Designing a small binder for ATP synthase subunit s

The target is mitochondrial ATP synthase subunit s from Hexacorallia: MLFHLQTLSFDECFNSNFTAVGICFMAPHGNKHSLHNCCCFRVAAEWILRCGGAVKFKNFEKWIQNYNAIPDGPKGKFFLEAISAKGISVTTGGLQHLDGLQHLRLLNVNSCVYVTNMNKLLPVKESLEELDIGNCVAISDISPLFELKKLRKLVLTNTPKIKQREETIASLQKRLPDCVIEE

The starting minibinder is: SKRYLMEMNLLNFDIDDYEDWAEEMGKSKKKIKKFKKFAKKFSKWFDKELKKGLKDTQKAYKYFFKQAYKILI

Predicted complex (target, then binder):
């Protein structure tokens, strides 16, 4: 299983014209997430589109929902800017695919019932400006959000499991004074 | 063949991910066993259909995710 997945990821990265193309692969177990060492935007886009979501590339006018519309070309030419995963089947484990998306500005995981924690957002902390975790009813620990220094909009409506919710949100607002937080 | 390997590997990754999620959330052993049984049947069906030239794999994944939701939620 994982050897075959590593081979496919390897092939996809070779289409990018980048010398590090052979690095995109998964660890030996299906839920080991070494794939986030992949330099390839294509793996992340395929992940979201497989789950029924949509992605948007920097400088593209339209959102993409079809595998065949994913741009073909070198690693340094195309940057995944936004991910819409509203109400689809993404998991915390699947969020490993965010690793390497250094231009990701917007992430919408509203109503993703399988998302349980926010640690997988740390790789995109330098670029993420908008985050929607509303109706992610299984999330209890949002301490990783304190690291999202670029965050300008946060939606966390209907997140009942957040411990000490009012105090935590107030502390987050102090850390991010320019962030619009929708409670 | 290349497409086949990708699709089967991604499905197996999701199956493992859902099992891990179900354990983390404390779902009953009954629900987890039911999911594993469904996932095994789906995986066998999906394997056969890919070998026959199934092209609309996103529709097959949509069905898989809908059933997983019914079992685990």
């Amino acid at each position: 299983m994982l050897f075959h997945l590593q081979t496919l990821s390897f092939d996809e990265c070779f289409n990018s014209n980048f010398t590090a193309v052979g690095i995109c692969f998964m660890a030996p177990h299906g839920n080991k997430h070494s794939l986030h060492n992949c330099c390839c935007f294509r793996v992340a886009a395929e992940w979201i589109l497989r789950c029924g979501g949509a992605v948007k590339f920097k400088n593209f006018e339209k959102w993409i929902q079809n595998y065949n519309a994913i741009p073909d070309g070198p690693k340094g030419k195309f940057f995944l800017e936004a991910i819409s995963a509203k109400g689809i089947s993404v998991t915390t484990g699947g969020l490993q695919h965010l690793d390497g998306l250094q231009h990701l500005r917007l992430l919408n995981v509203n109503s993703c019932v399988y998302v349980t924690n926010m640690n997988k957002l740390l790789p995109v902390k330098e670029s993420l400006e908008e985050l929607d975790i509303g109706n992610c009813v299984a999330i209890s620990d949002i301490s990783p959000l304190f690291e999202l220094k670029k965050l300008r909009k946060l939606v966390l409506t209907n997140t009942p499991k957040i411990k000490q919710r009012e105090e935590t949100i107030a502390s987050l607002q102090k850390r991010l004074p320019d962030c619009v937080i929708e409670e | 063949s290349k497409r086949y390997l990708m699709e089967m590997n991604l499905l197996n990754f999701d199956i493992d991910d859902y099992e891990d999620w179900a354990e983390e959330m404390g779902k009953s052993k009954k629900k987890i066993k039911k999911f594993k049984k469904f996932a095994k049947k789906f995986s066998k069906w999906f394997d056969k259909e890919l070998k026959k030239g199934l092209k609309d794999t996103q529709k097959a994944y949509k069905y898989f995710f809908k059933q997983a939701y019914k079992i685990l939620i």

All structures and binding outcomes here are computational estimates, and none has been measured.

The first mutant changes binder phenylalanine 65, in helix 3, to tyrosine. The starting design has no reliable placement on the target, so its contacts are unknown. Following the mutation, predicted binding is about the same. The added hydroxyl brings no evident benefit, and the start remains the working design.

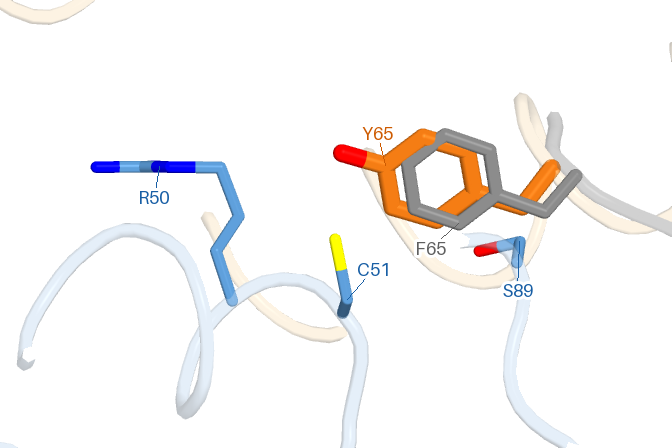
Phenylalanine 65 to tyrosine near target Arg50, Cys51 and Ser89, with the old side chain gray, the new one orange and target residues blue. Throughout, dashed lines are the polar contacts of just the one model drawn; the text counts only contacts that most of the models share.

Next, aspartate 17 in binder helix 1 becomes asparagine, similar in shape but uncharged. The computed consequence for complex formation is a loss. The placement is still too uncertain to say why.

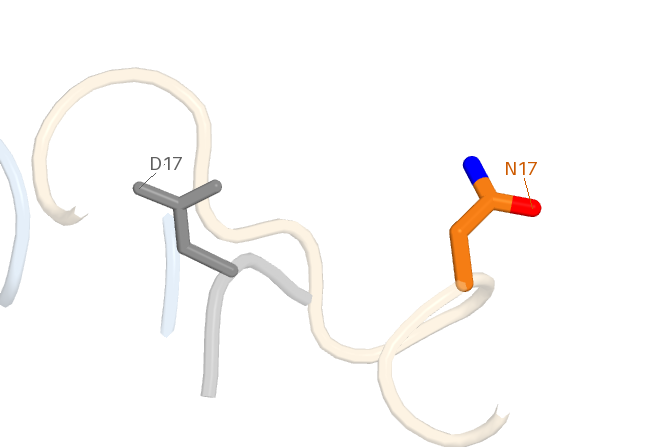
Aspartate 17 to asparagine, with no target residue close enough to draw.

Swap tyrosine 18 to glutamine, removing an aromatic ring from the same helix, and the binder ends up weaker in the prediction. There are no dependable contacts to explain it.

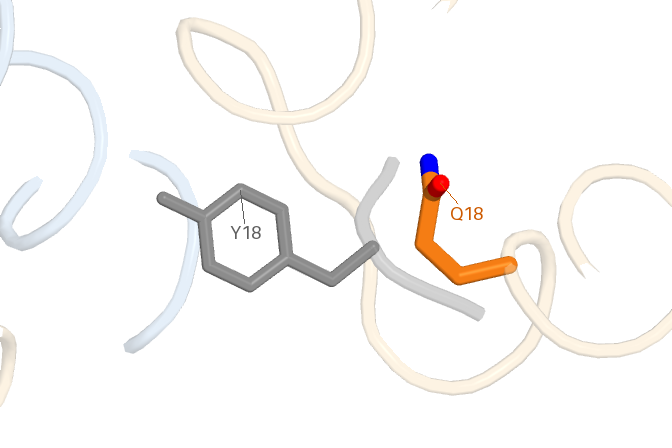
Tyrosine 18 to glutamine, with no target residue within drawing range.

Another helix 1 mutant pairs asparagine 12 to methionine with tryptophan 21 to valine. The modelled interface is plausibly less stable. The binder still does not settle, and the two effects cannot be separated.

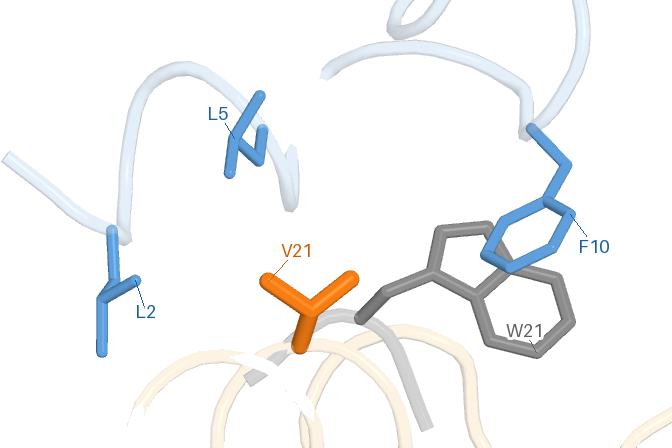
Tryptophan 21 to valine, with target Leu2, Leu5 and Phe10.

Following asparagine 9 to tyrosine and glutamate 24 to serine, also in helix 1, predicted binding is reduced. The pair adds a ring and removes a charge, but the uncertain model does not show which matters.

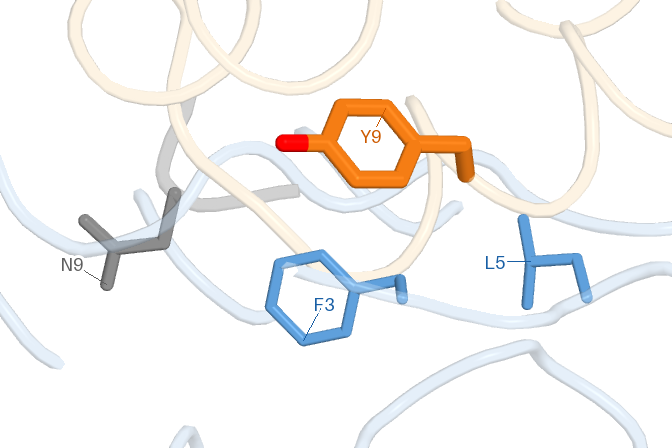
Asparagine 9 to tyrosine, with target Phe3 and Leu5.

Phenylalanine 13 to tryptophan enlarges a ring on helix 1, while isoleucine 73 to methionine alters the binder's tail. The predicted consequence is a loss of binding, with no trustworthy contacts to interpret. The start is still the working design.

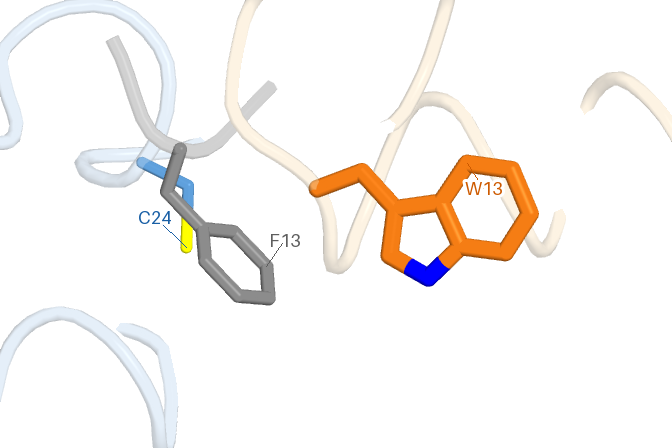
Phenylalanine 13 to tryptophan, with target Cys24.

Swap phenylalanine 13 to glutamate, trading the ring for a flexible acid, and the binder is predicted to be far stronger. It now takes a definite position, with Glu13 hydrogen bonding to His97 on a target helix. A polar partner for that histidine probably helps locate helix 1. This mutant becomes the working design.

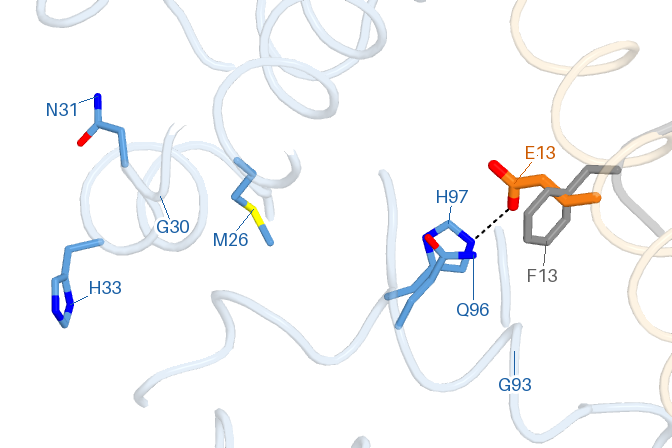
Phenylalanine 13 to glutamate, with target residues including Gly93, Gln96 and His97.

Aspartate 14 to glycine comes together with tyrosine 18 to glutamine. Asp14 forms a salt bridge with target Arg50, while Tyr18 hydrogen bonds to the target backbone at Ser89 and rests against Thr91 and Tyr114. The modelled interface afterward is plausibly far less stable, and the binder loses its defined position. Lost packing, a lost charge pair and glycine's tendency to loosen helices could all contribute.

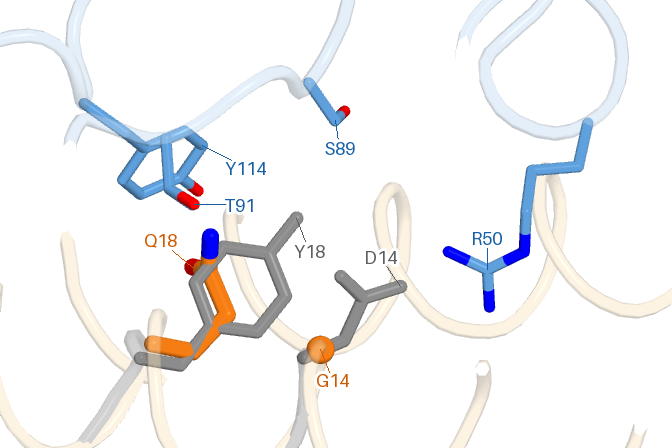
Aspartate 14 to glycine and tyrosine 18 to glutamine, overlaid on the earlier pose with target Arg50, Ser89, Thr91 and Tyr114.

Glutamate 13 to lysine reverses the charge on the partner of target His97. Following this mutation, predicted binding is greatly reduced. The binder shifts, Lys13 lies against target Val21, and binder Asp17 loses its hold on target Gly93 and Gly94. Charged lysine cannot accept a hydrogen bond, which may be why this stretch slips.

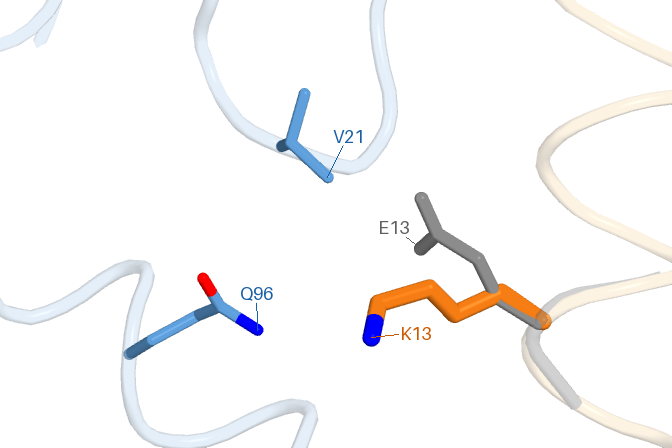
Glutamate 13 to lysine, with target Val21 and Gln96.

Aspartate 14 to glutamine and tyrosine 61 to phenylalanine both alter neighbors of target Arg50: Asp14 pairs with its charge, and Tyr61 leans on it from helix 3. The computed consequence for binding is no real difference, so the working design stays. Phe61 keeps the packing, and Gln14 hydrogen bonds to the target's Ser89 backbone as binder Tyr18 lets go of it. In the shifted pose, binder Glu7 forms a salt bridge with Arg50 and binder Thr57 a hydrogen bond, though binder Arg3 brings a like charge close. These gains and losses may cancel.

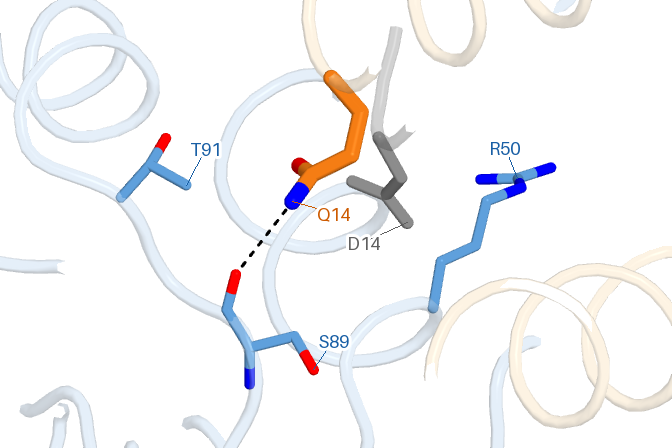
Aspartate 14 to glutamine, with target Arg50, Ser89 and Thr91.

Farther along helix 1, tryptophan 21 becomes tyrosine and methionine 25 becomes asparagine. Trp21 hydrogen bonds to the backbone of target Val113 and packs against Tyr114, and Met25 touches target Ala138. Swap in the pair and expected binding ends up weaker. Tyr21 meets target Tyr114 and Thr116 without the backbone bond, Asn25 only grazes Thr116, and a shift takes binder Glu24 off that threonine. Either mutation could be loosening the grip on these target loops.

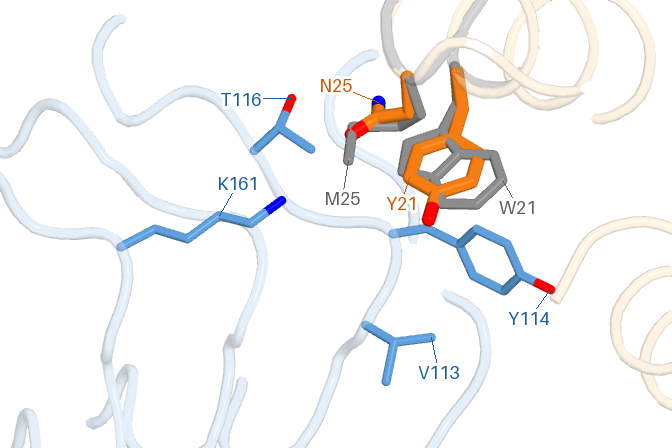
Tryptophan 21 to tyrosine and methionine 25 to asparagine, with target Val113, Tyr114, Thr116 and Lys161.

Glutamate 13 to aspartate shortens the acid that reaches target His97 by one carbon. The predicted interface is plausibly less stable. The pose shifts and Asp13 finds no lasting partner, suggesting that reach matters here as well as charge.

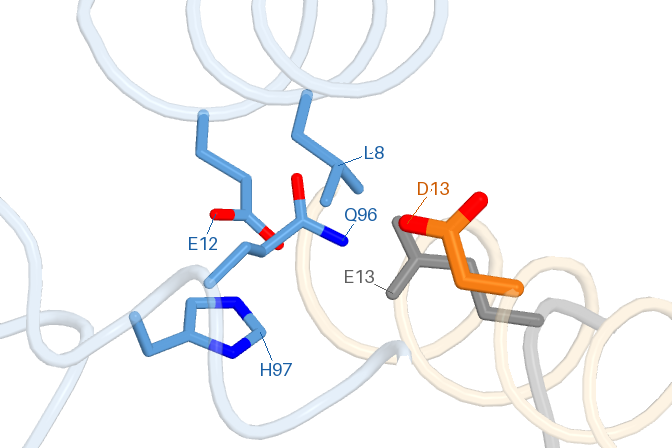
Glutamate 13 to aspartate, with target Leu8, Glu12, Gln96 and His97.

Leucine 10 to phenylalanine enlarges a helix 1 residue that sits against target Arg50. Following this mutation, predicted binding is enhanced. Phe10 keeps that contact and also reaches target Trp47. Its broad ring probably covers this helical patch more fully, and the mutation joins Glu13 in the working design.

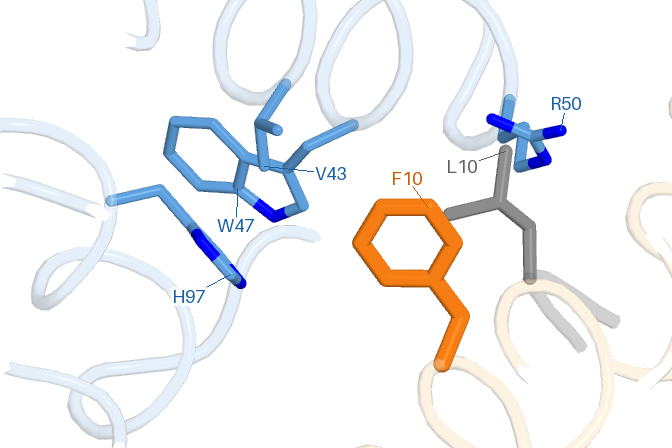
Leucine 10 to phenylalanine, with target Val43, Trp47, Arg50 and His97.

Aspartate 17 to glutamine is paired with tryptophan 21 to leucine. Asp17 nestles against target Thr91 and Gly93, hydrogen bonding to Thr91 and the Gly94 backbone, while Trp21 holds target Val113 and Tyr114. The computed consequence is a large loss of binding, with no reliable placement left. Glutamine may be too long for that close approach, and leucine's side chain cannot hydrogen bond, but their shares of the loss are unknown.

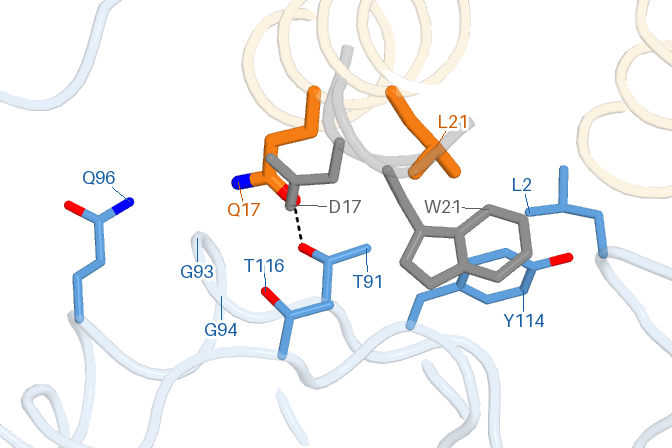
Aspartate 17 to glutamine and tryptophan 21 to leucine, with target residues including Thr91, Gly93, Gly94 and Tyr114.

Tryptophan 21 to tyrosine now comes alone, changing the ring beside target Val113 and Tyr114. Swap it in and the binder is predicted to be far weaker, and it no longer docks convincingly. An aromatic ring is apparently not enough. Tryptophan's indole likely has the geometry to pack and donate a hydrogen bond to the backbone at once.

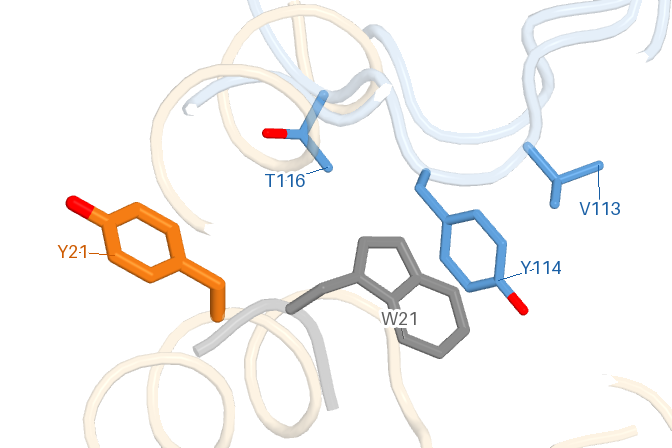
Tryptophan 21 to tyrosine, overlaid on the earlier pose with target Val113, Tyr114 and Thr116.

Arginine 3 to leucine, near the start of helix 1, replaces the salt bridge partner of target Glu46. The modelled interface is plausibly far less stable, and the binder's position becomes uncertain. A positive charge may help orient this end of the helix.

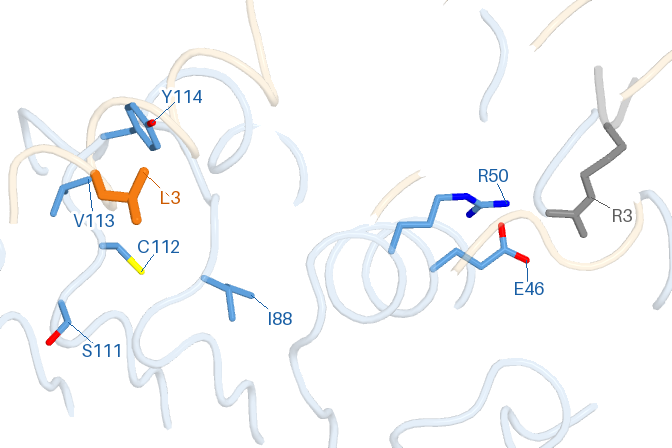
Arginine 3 to leucine, overlaid on the earlier pose with target residues including Glu46 and Arg50.

Arginine 3 to lysine comes with tyrosine 18 to leucine. Arg3 pairs with target Glu46, and Tyr18 contacts target Ser89, Thr91 and Tyr114. Following these mutations, predicted binding is enhanced, and both enter the working design. Lys3 only brushes target Tyr67, Leu18 keeps the Tyr114 packing, and a shift brings binder Gln58 against target Arg50. The mutated residues' own contacts do not explain the gain, which may come from the new seating, and neither mutation can be credited alone.

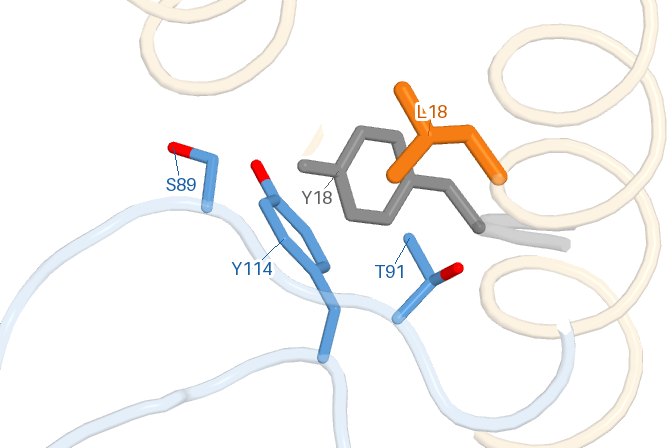
Tyrosine 18 to leucine, with target Ser89, Thr91 and Tyr114.

Lysine 2 to leucine is combined with tyrosine 61 to aspartate. Lys2, on helix 1, just reaches target Phe25, and Tyr61 lies against target Arg50. The predicted consequence for complex formation is a large loss. The binder shifts, setting Leu2 against target Ile23 and binder Phe65 against target Thr91. Salt bridges form from binder Asp61 and Glu7 to Arg50, and from binder Lys3 to target Glu46. These seemingly favorable contacts do not account for the result. Perhaps exposed charge pairs cannot replace a ring at 61, though Leu2 may also be responsible.

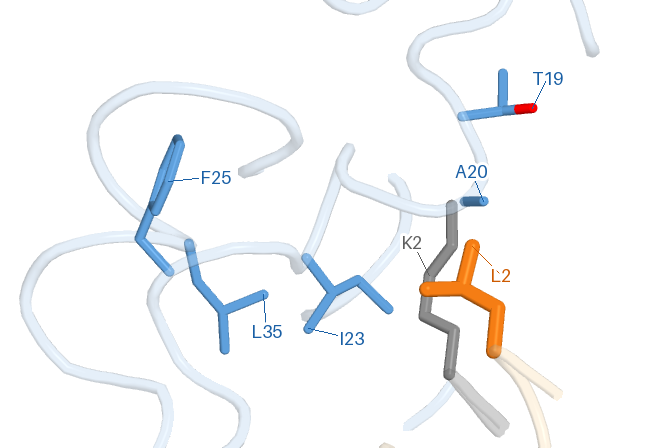
Lysine 2 to leucine, with target residues including Ile23 and Phe25.

The best design carries Lys3, Phe10, Glu13 and Leu18, and is predicted to bind far better than the start: SKKYLMEMNFLNEDIDDLEDWAEEMGKSKKKIKKFKKFAKKFSKWFDKELKKGLKDTQKAYKYFFKQAYKILI

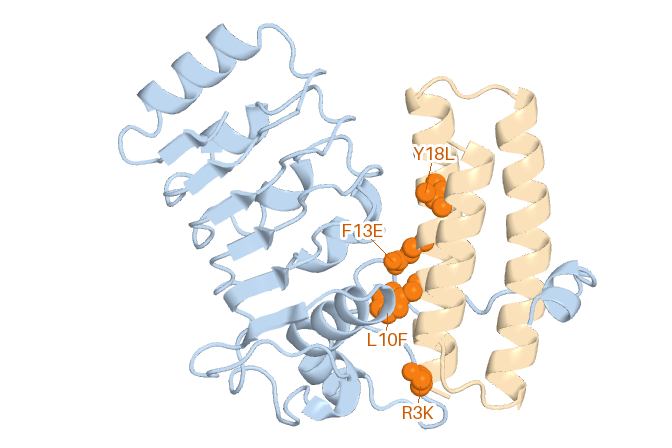
The final complex, with the target pale blue, the binder pale orange and side chains that differ from the start as orange spheres.

The predictions favor an interface carried by binder helix 1. The clearest preferences are glutamate at 13, long enough to reach target His97, phenylalanine at 10 against target Trp47 and Arg50, and tryptophan at 21 beside target Val113 and Tyr114. Position 3 appears to want a positive charge, even without a salt bridge. On less direct evidence, the models favor aspartate at 17 by target Thr91 and Gly94, a hydrophobic side chain at 18, and an aromatic ring at 61 on helix 3 against target Arg50. Binder Asp14 pairs with that arginine too, though glutamine is tolerated alongside Phe61. Helix 2 adds packing from Phe42 and Trp45 onto target Leu5, which no mutant tests.

The predictions argue against an aromatic, positive or shorter residue at 13, a smaller replacement for tryptophan 21, leucine at 3 and glutamine at 18. They also suggest caution over glycine at 14, and over trading the ring at 61 for a salt bridge.